The binder covers a largely helical surface of a bacterial pyruvate dehydrogenase E1 component subunit alpha. Part of this surface comes from the target's N-terminal region, rich in leucine, isoleucine and arginine, and the rest from helices, strands and loops near the middle of the chain.

Target sequence: MMFCTGLTKRLLSTICSIRKRRGGMRLKREALQSSIAGTKDIGRKEVLHVNLTNESVLSAYKHMLFMRRLEEKVGQLYGMGLIRGFCHLYIGQEAVAAGMYSVLQPSDSVITSYREHGFALSSGESPGKIIAELLGRSTGSSKGKGGSMHIFNVQKNFYGGHGIVGAQVPIGTGIAFANKYKANGGVVFTCLGDGAINQGQVYEAFNMAALWKLPVVYVVENNEYAMGTSVARSSYVSDLYKRGESCGVPGRRVDGMDLFEVIREVSQAAAHCREGNGPILLEMKTYRYRGHSMSDPAKYRTREEVEEIRNNRDPLCIVKSHILEHNMASEEVLTTWEKEIRDEIKKAVEFAEGCPEPSVEELYTDVYK

Starting design, a three-helix minibinder of 70 residues: SEAERILEYLIDVAEKYPDDDEVLRAALYRGLSTSSRAYRKAIDEGSSSEKIREYRNVVILTIINYRILF

Predicted structure:
């Protein structure tokens, strides 16, 4: 049980006593109850429609494009040997991050998988600081130390990095508990990989979240390889969205390559949580085009077929086609955005390359923050 | 244990300075930094699952208490 020691109970009791003396809990509960009552019908319908305006689609596309170009630049830097350690490039996740952040409210929190650059960018981290962190520079998001700076982003409701590796699910569940205790309306989006969902601590968290009706959306990434993976794997050998059912956590599968489906499903999941209905599990199904589909050189004249699959499955291409077909923006505007983003990333790299490496003393400065 | 010392430190500060948000925030942040570092170290060294779980619980508790106050 997470709170079974005498010291843990004493700390929680002391902190809760301090909170009660401030009187904020009662007032926030009354404000939350009034807000819920006033938005009961509106919350379900208006949440579904809030992120589908032309302006919101255009904003989401521009952000997705930025994430893609940033990840491509990170891949170049990694190939040049400038990035230390493991660097996993997660091209194809842009619709998941952009869709989630389109739904977020100021009181919401995001707990990410390890080294998720797109989520860090979406949380408001500057691209220059993200790159400086990857290059091991002292002005990076974690001052070149990895992990500890993401913990510092607690005031921004963004949690990630080395210091919480393997604890993302219980941390997200705990933040949802605090949000419900404070009655602040905050929803927690907790990201986990398909390997993590097999851990016993996940099911302990699911049980608690369901029992206490906690406002947490568990987001499990199902990273299928591009078309050409084995039929057994692509035929849903593991239905991850069902893993919470026995614990009282309903689940839904989401096409993570489709921005509009992500926005709809995340909006519904957030509303479910804000209405006090407890947790929900979303399985984000994504595709990566790499490896096995390019192993058939006898069909190399099917280059148009490979390109068409990439164009039909690439979340950027899907949204771009939607924008052009509905005359939301001209091709010239989209070309201008490409140039602007390229220039901003170039400046971010120049900033990061100009940053100093941390001294030995600087490696220990985060102890007191 | 070190986990117990972190909890005792946080309790002591919370009891001594219940109305001082800057001190409380600094203490909880320090407790979070210390416990997350110990948690990562325990994992990297291959410590017992009990020790890893103990530090994990301190990290979780510290974040929860920070969010309750702030």
């Amino acid at each position: 049980m997470m709170f079974c020691t005498g010291l843990t109970k004493r700390l929680l009791s002391t902190i809760c006593s301090i909170r009660k003396r401030r009187g904020g809990m009662r007032l926030k509960r009354e404000a939350l109850q009034s807000s819920i009552a006033g938005t009961k019908d509106i919350g379900r319908k208006e949440v579904l429609h809030v992120n589908l305006t032309n302006e919101s689609v255009l904003s989401a596309y521009k952000h997705m494009l930025f994430m893609r170009r940033l990840e491509e630049k990170v891949g170049q830097l990694y190939g040049m040997g400038l990035i230390r350690g493991f660097c996993h490039l997660y091209i194809g996740q842009e619709a998941v991050a952009a869709g989630m952040y389109s739904v977020l409210q100021p009181s919401d929190s995001v707990i990410t998988s390890y080294r998720e650059h797109g989520f860090a960018l979406s949380s408001g981290e500057s691209p220059g600081k993200i790159i400086a962190e990857l290059l091991g520079r002292s002005t990076g998001s974690s001052k070149g130390k990895g992990g500890s700076m993401h913990i510092f982003n607690v005031q921004k409701n963004f949690y990630g990095g080395h210091g919480i590796v393997g604890a993302q699910v219980p941390i997200g569940t705990g933040i949802a508990f605090a949000n419900k205790y404070k009655a602040n309306g905050g929803v927690v989006f907790t990201c986990l990989g398909d390997g993590a969902i097999n851990q016993g601590q996940v099911y302990e968290a699911f049980n608690m979240a369901a029992l206490w009706k906690l406002p947490v959306v568990y987001v499990v990434e199902n990273n299928e390889y591009a078309m050409g993976t084995s039929v057994a794997r692509s035929s849903y050998v593991s239905d991850l969205y069902k893993r919470g059912e026995s614990c009282g956590v309903p689940g839904r599968r989401v096409d993570g390559m489709d921005l509009f489906e992500v926005i709809r499903e995340v909006s519904q999941a957030a509303a479910h949580c804000r209405e006090g209905n407890g947790p929900i599990l979303l399985e984000m199904k994504t595709y990566r085009y790499r490896g096995h589909s390019m192993s058939d050189p006898a069909k190399y004249r099917t280059r148009e077929e490979v390109e068409e699959i990439r164009n039909n499955r690439d979340p950027l291409c899907i949204v771009k086609s939607h924008i052009l077909e509905h005359n939301m923006a001209s091709e010239e505007v989209l070309t201008t955005w490409e140039k602007e983003i390229r220039d901003e990333i170039k400046k971010a790299v120049e900033f990061a390359e100009g940053c100093p490496e941390p001294s030995v003393e600087e490696l220990y400065t985060d102890v007191y923050k | 244990s070190e986990a117990e010392r972190i909890l005792e430190y946080l309790i002591d500060v919370a009891e001594k300075y219940p109305d001082d948000d800057e001190v409380l925030r600094a203490a909880l942040y320090r407790g979070l930094s210390t416990s997350s570092r110990a948690y990562r170290k325990a994992i990297d060294e291959g410590s017992s699952s009990e020790k890893i779980r103990e530090y994990r619980n301190v990290v979780i508790l510290t974040i929860i208490n920070y969010r309750i106050l702030f």

All structures and binding outcomes here are computed predictions, not measurements. Each variant is made from, and compared with, the best design so far, called the template.

## Variant 1

L32V+S33F leaves predicted binding about the same. Both positions lie on binder helix 2, where L32 only grazes target V154 and S33 grazes target D366. Neither replacement finds a steady partner, so little is lost or gained, although binder L24 picks up target I18. The starting design remains the template.

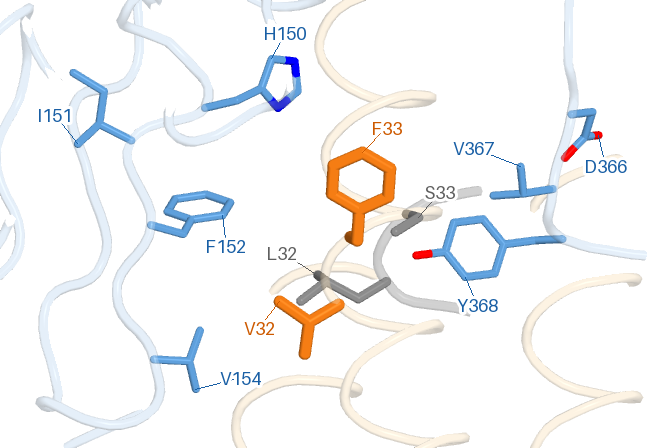
L32V+S33F near target V154 and D366, with old side chains in gray, new ones in orange and target residues in blue. Only one of the repeated predictions is pictured each time, with dashes for its possible hydrogen bonds; the text counts only contacts that most of the models share.

## Variant 2

A14I+R37Y is predicted to impair binding severely. In the template, A14 on helix 1 lightly touches target T14, I15 and I18, and R37 on helix 2 brushes target V367. The variant cannot be placed reliably on the target. A branched isoleucine may crowd the target helix where alanine fits, but either mutation could be responsible. Both are dropped.

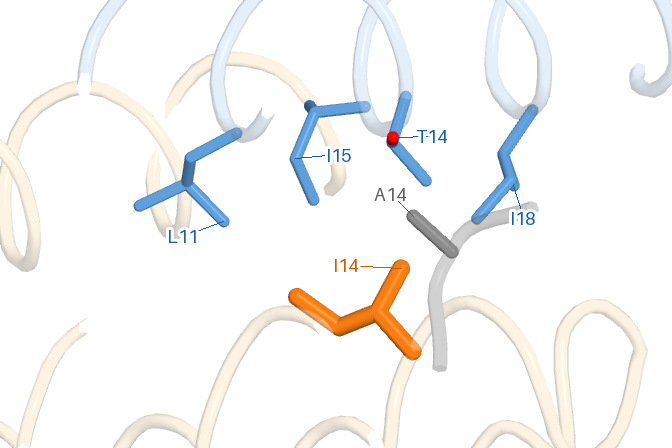
A14I beside target L11, T14, I15 and I18.

## Variant 3

The predicted effect of Y29I is neutral. The helix 2 tyrosine skims target I151 and F152, whereas isoleucine rests against target V154. This looks like an even trade of hydrophobic contacts, and the template stays.

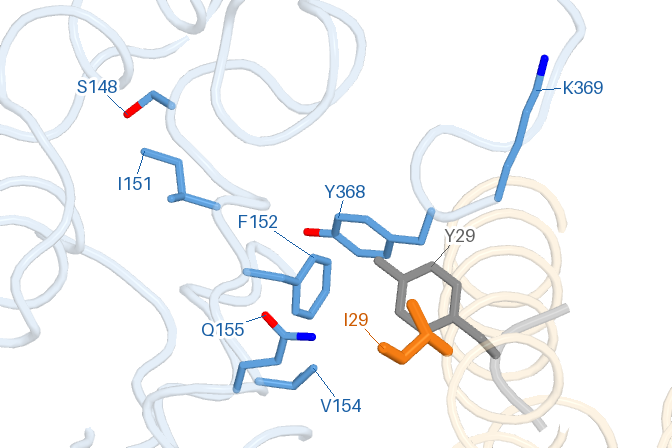
Y29I with target I151, F152 and V154.

## Variant 4

R56T+N65Y, both on helix 3, gives a poorer predicted binder. R56 lies against target A167 and hydrogen-bonds to Q201, while the shorter threonine hardly reaches A167 and P170. Y65 meets the same target residues as N65: L11, L12 and I15. Binder R40 and V59 gain contacts, but I60, L61 and I64 lose theirs with target M2, L11 and F3, respectively. Losing arginine's reach and adding tyrosine's bulk are both plausible causes. Neither mutation is kept.

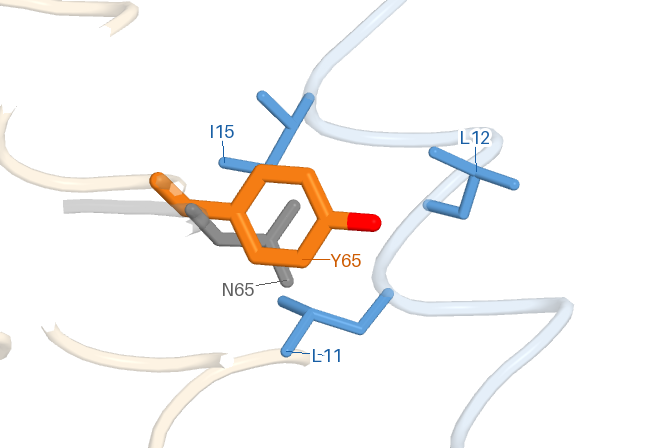
N65Y against target L11, L12 and I15.

## Variant 5

With E15L, the design is predicted to bind about as tightly as before. This helix 1 position gives up a salt bridge to target R10 and leans on target T14 instead, while binder V59 gains target I171. The new packing may offset the lost charge pair. E15 stays.

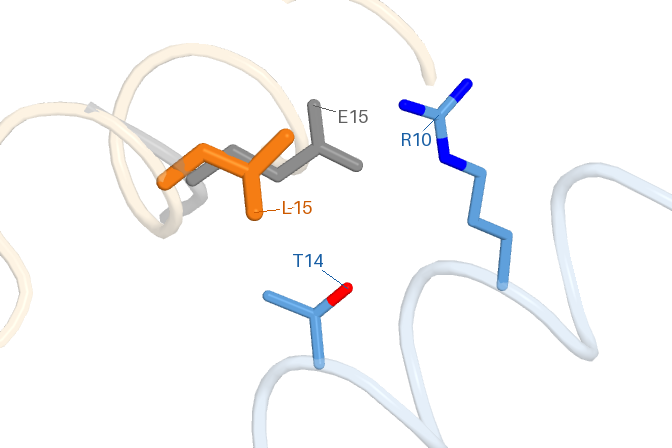
E15L next to target R10 and T14.

## Variant 6

L32Y+I64A is predicted to bind more tightly. On helix 2, position 32 exchanges a faint contact with target V154 for one with H162. On helix 3, I64 sits against target F3 and G174, whereas alanine only just reaches G174 and A178.

The gains appear elsewhere: binder R56 packs against target Q201 and forms a salt bridge with E204, and binder V59 meets target I171. A smaller residue at 64 may let helix 3 settle differently, but its effect cannot be separated from the tyrosine's. Both mutations enter the template.

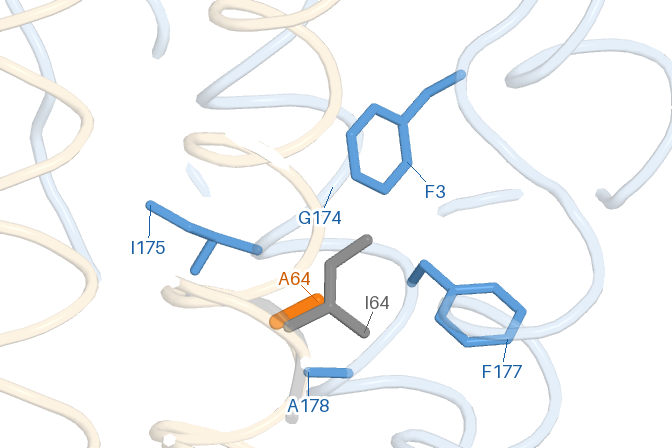
I64A among target F3, G174 and A178.

## Variant 7

By the model, D19N+R30Y is far less likely to bind. D19, in the loop after helix 1, lies at the edge of target R22, while R30 on helix 2 has no stable target contact in this template. No dependable arrangement of the complex emerges for the variant. Removing a negative charge near the target's arginines could matter, as could an effect of R30Y on the binder itself. The pair is discarded.

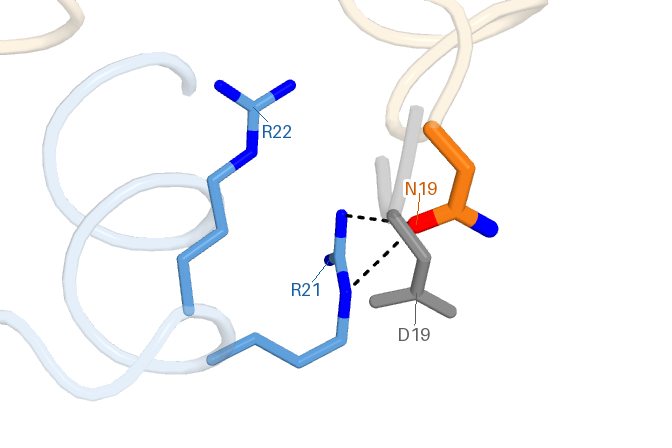
D19N near target R21 and R22.

## Variant 8

Y39W is predicted to improve binding. Both rings reach from helix 2 to target I164 and A167, and elsewhere binder R67 loses contact with target A178. These contacts do not explain the gain, though the larger indole may cover the hydrophobic patch more fully. W39 is carried forward.

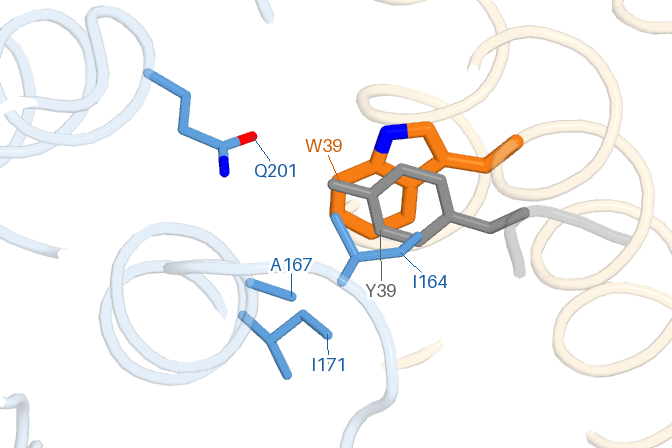
Y39W with target I164, A167, I171 and Q201.

## Variant 9

For L61S, the predicted effect is positive. The helix 3 leucine presses against target F3, T8 and L11; serine only brushes these and M2. Meanwhile, binder L7 gains target T8. Giving up hydrophobic packing is usually costly, so one reading is that leucine is too bulky here for the target's N-terminal region to seat well. S61 joins the template.

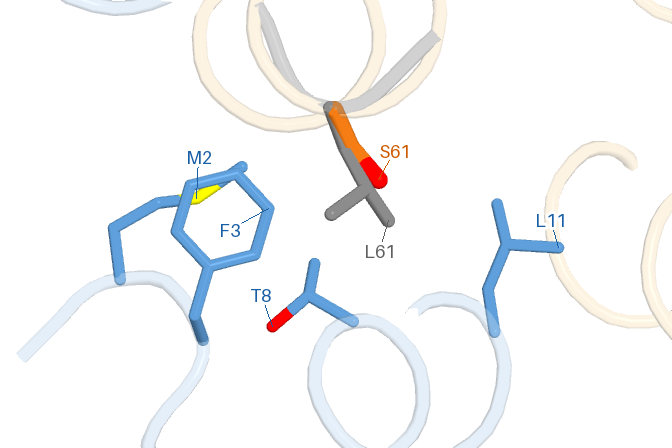
L61S facing target M2, F3, T8 and L11.

## Variant 10

Y32L+N65A is predicted to bind more weakly. In the current template, Y32 lies against target S148, I151 and F152, and leucine holds none of these contacts. On helix 3, A65 keeps target L11 and I15 but loses L12. Other contacts around the target's N-terminus reshuffle, and binder I63 loses target I151. Both mutations remove packing, so either may contribute. The template is unchanged.

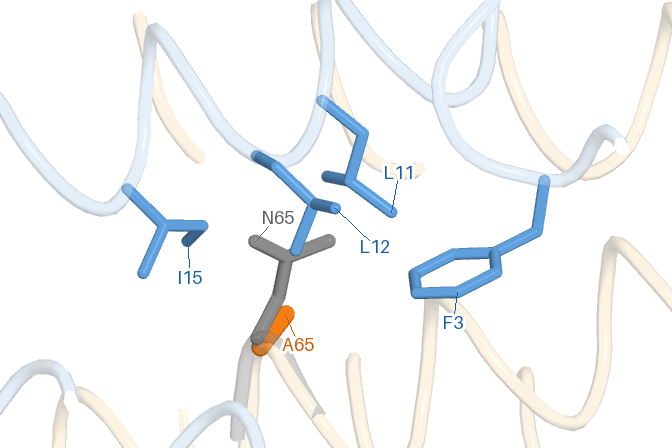
N65A beside target F3, L11, L12 and I15.

## Variant 11

P18D alone has a strongly negative predicted effect. The loop proline rests on target I18, and its backbone hydrogen-bonds to target R22. With aspartate, the binder's placement becomes uncertain. Proline probably supplies both a nonpolar surface and a constrained loop shape, which a negative charge cannot replace even near arginines. P18 is retained.

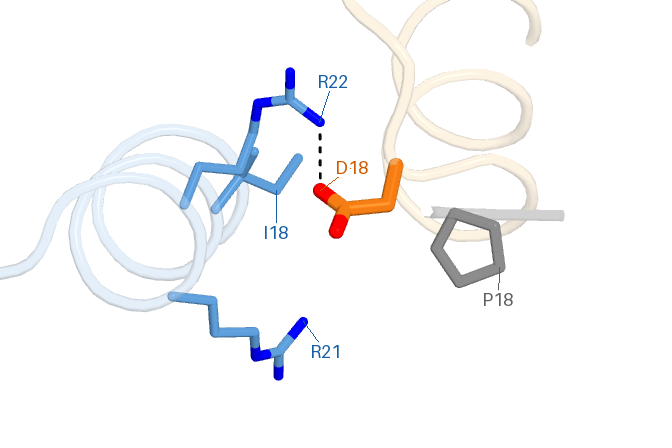
P18D near target I18, R21 and R22.

## Variant 12

Y32L+S61L, which restores two starting residues, is a much poorer predicted binder. L32 keeps target F152 but not S148 or I151, while L61 again packs against target T8 and L11. Binder L7, I63 and Y66 lose target T8, I151 and F152, respectively.

The loss at L7 mirrors variant 9, consistent with leucine at 61 getting in the way. Y32L is shared with variant 10, which casts suspicion on it without isolating it. Neither reversion is adopted.

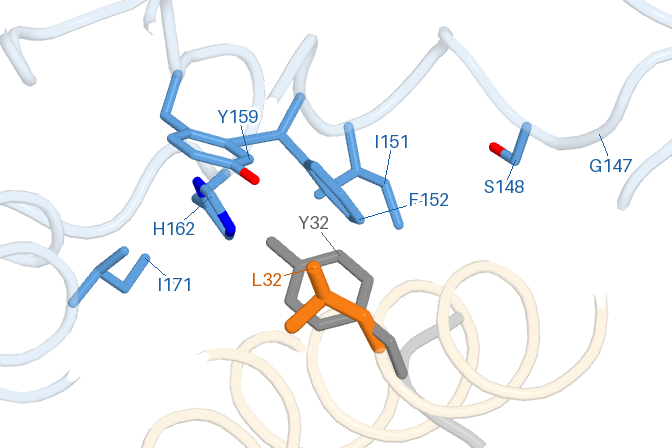
Y32L with target S148, I151 and F152.

## Variant 13

Y32F makes no clear difference to predicted binding. Phenylalanine holds target I151 and F152 but loses S148, and binder I63 loses target I151. The hydroxyl therefore seems dispensable, suggesting that the ring supplies what this helix 2 position contributes. The template keeps tyrosine.

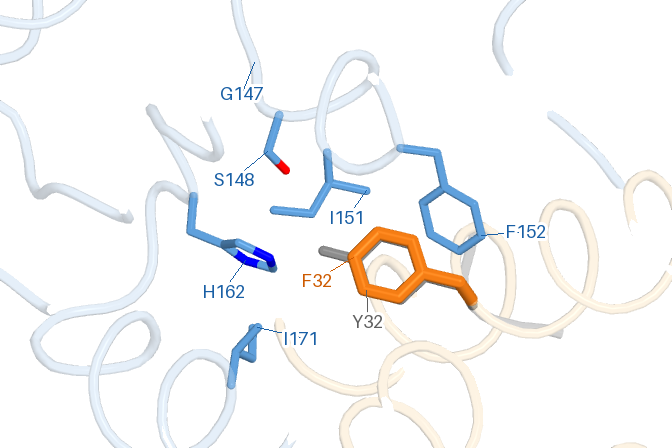
Y32F against target S148, I151 and F152.

## Variant 14

Y29E+R53K is about as likely to bind as the template, by the model. Glutamate on helix 2 contacts target F152 as tyrosine does, and lysine on helix 3 stays at the fringe of target E204, like arginine. Binder Y66 gains target V154, and binder R67 gains a hydrogen bond to target S109, without evident benefit. The mutations are not carried forward.

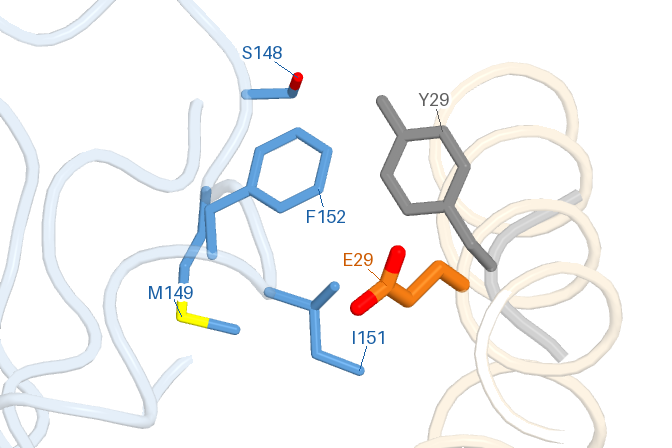
Y29E near target S148, M149, I151 and F152.

## Resulting design

The best design is variant 9, which carries L32Y+Y39W+L61S+I64A. It is predicted to bind far more tightly than the starting design, and its interface is modelled with confidence.

Final sequence: SEAERILEYLIDVAEKYPDDDEVLRAALYRGYSTSSRAWRKAIDEGSSSEKIREYRNVVISTIANYRILF

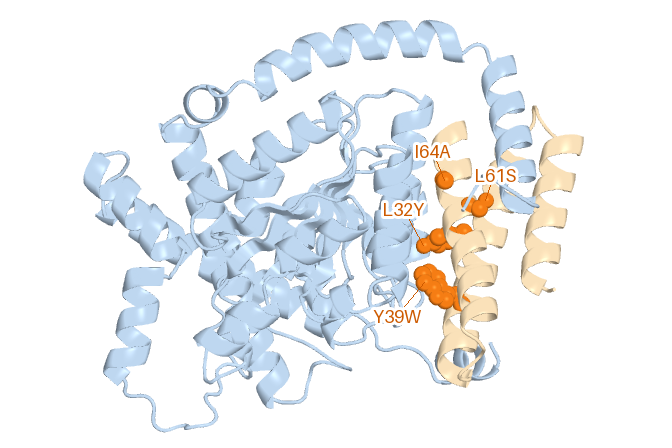
The whole final complex, with the target in pale blue, the binder in pale orange and the side chains of L32Y+Y39W+L61S+I64A as orange spheres.

## What this target wants

The predictions favor a mostly hydrophobic interface supported by a few polar contacts. Binder L7, L10 and I11 cover the early part of the target's N-terminal helix, and N65, I68 and L69 continue along it. In the binder loop, proline is favored at 18, with nearby D21 forming a salt bridge to target R22.

On helix 2, the predictions favor tryptophan at 39, which in the final complex covers target H162, I164, A167 and I171. They also appear to favor an aromatic ring at 32, either tyrosine or phenylalanine, against target I151 and F152.

On helix 3, binder V59, I60 and I63 provide hydrophobic packing, and the long, positive R56 reaches target Q201 and E204. Small side chains suit the positions beside them: serine at 61, tested alone, and possibly alanine at 64, tested only in a pair. Binder positions 15, 29, 33 and 53 tolerate the substitutions tried.

The predictions argue against aspartate at 18 and a return to leucine at 61. They also disfavor A14I+R37Y, D19N+R30Y, R56T+N65Y and Y32L+N65A, although the responsible mutation within each pair remains unresolved.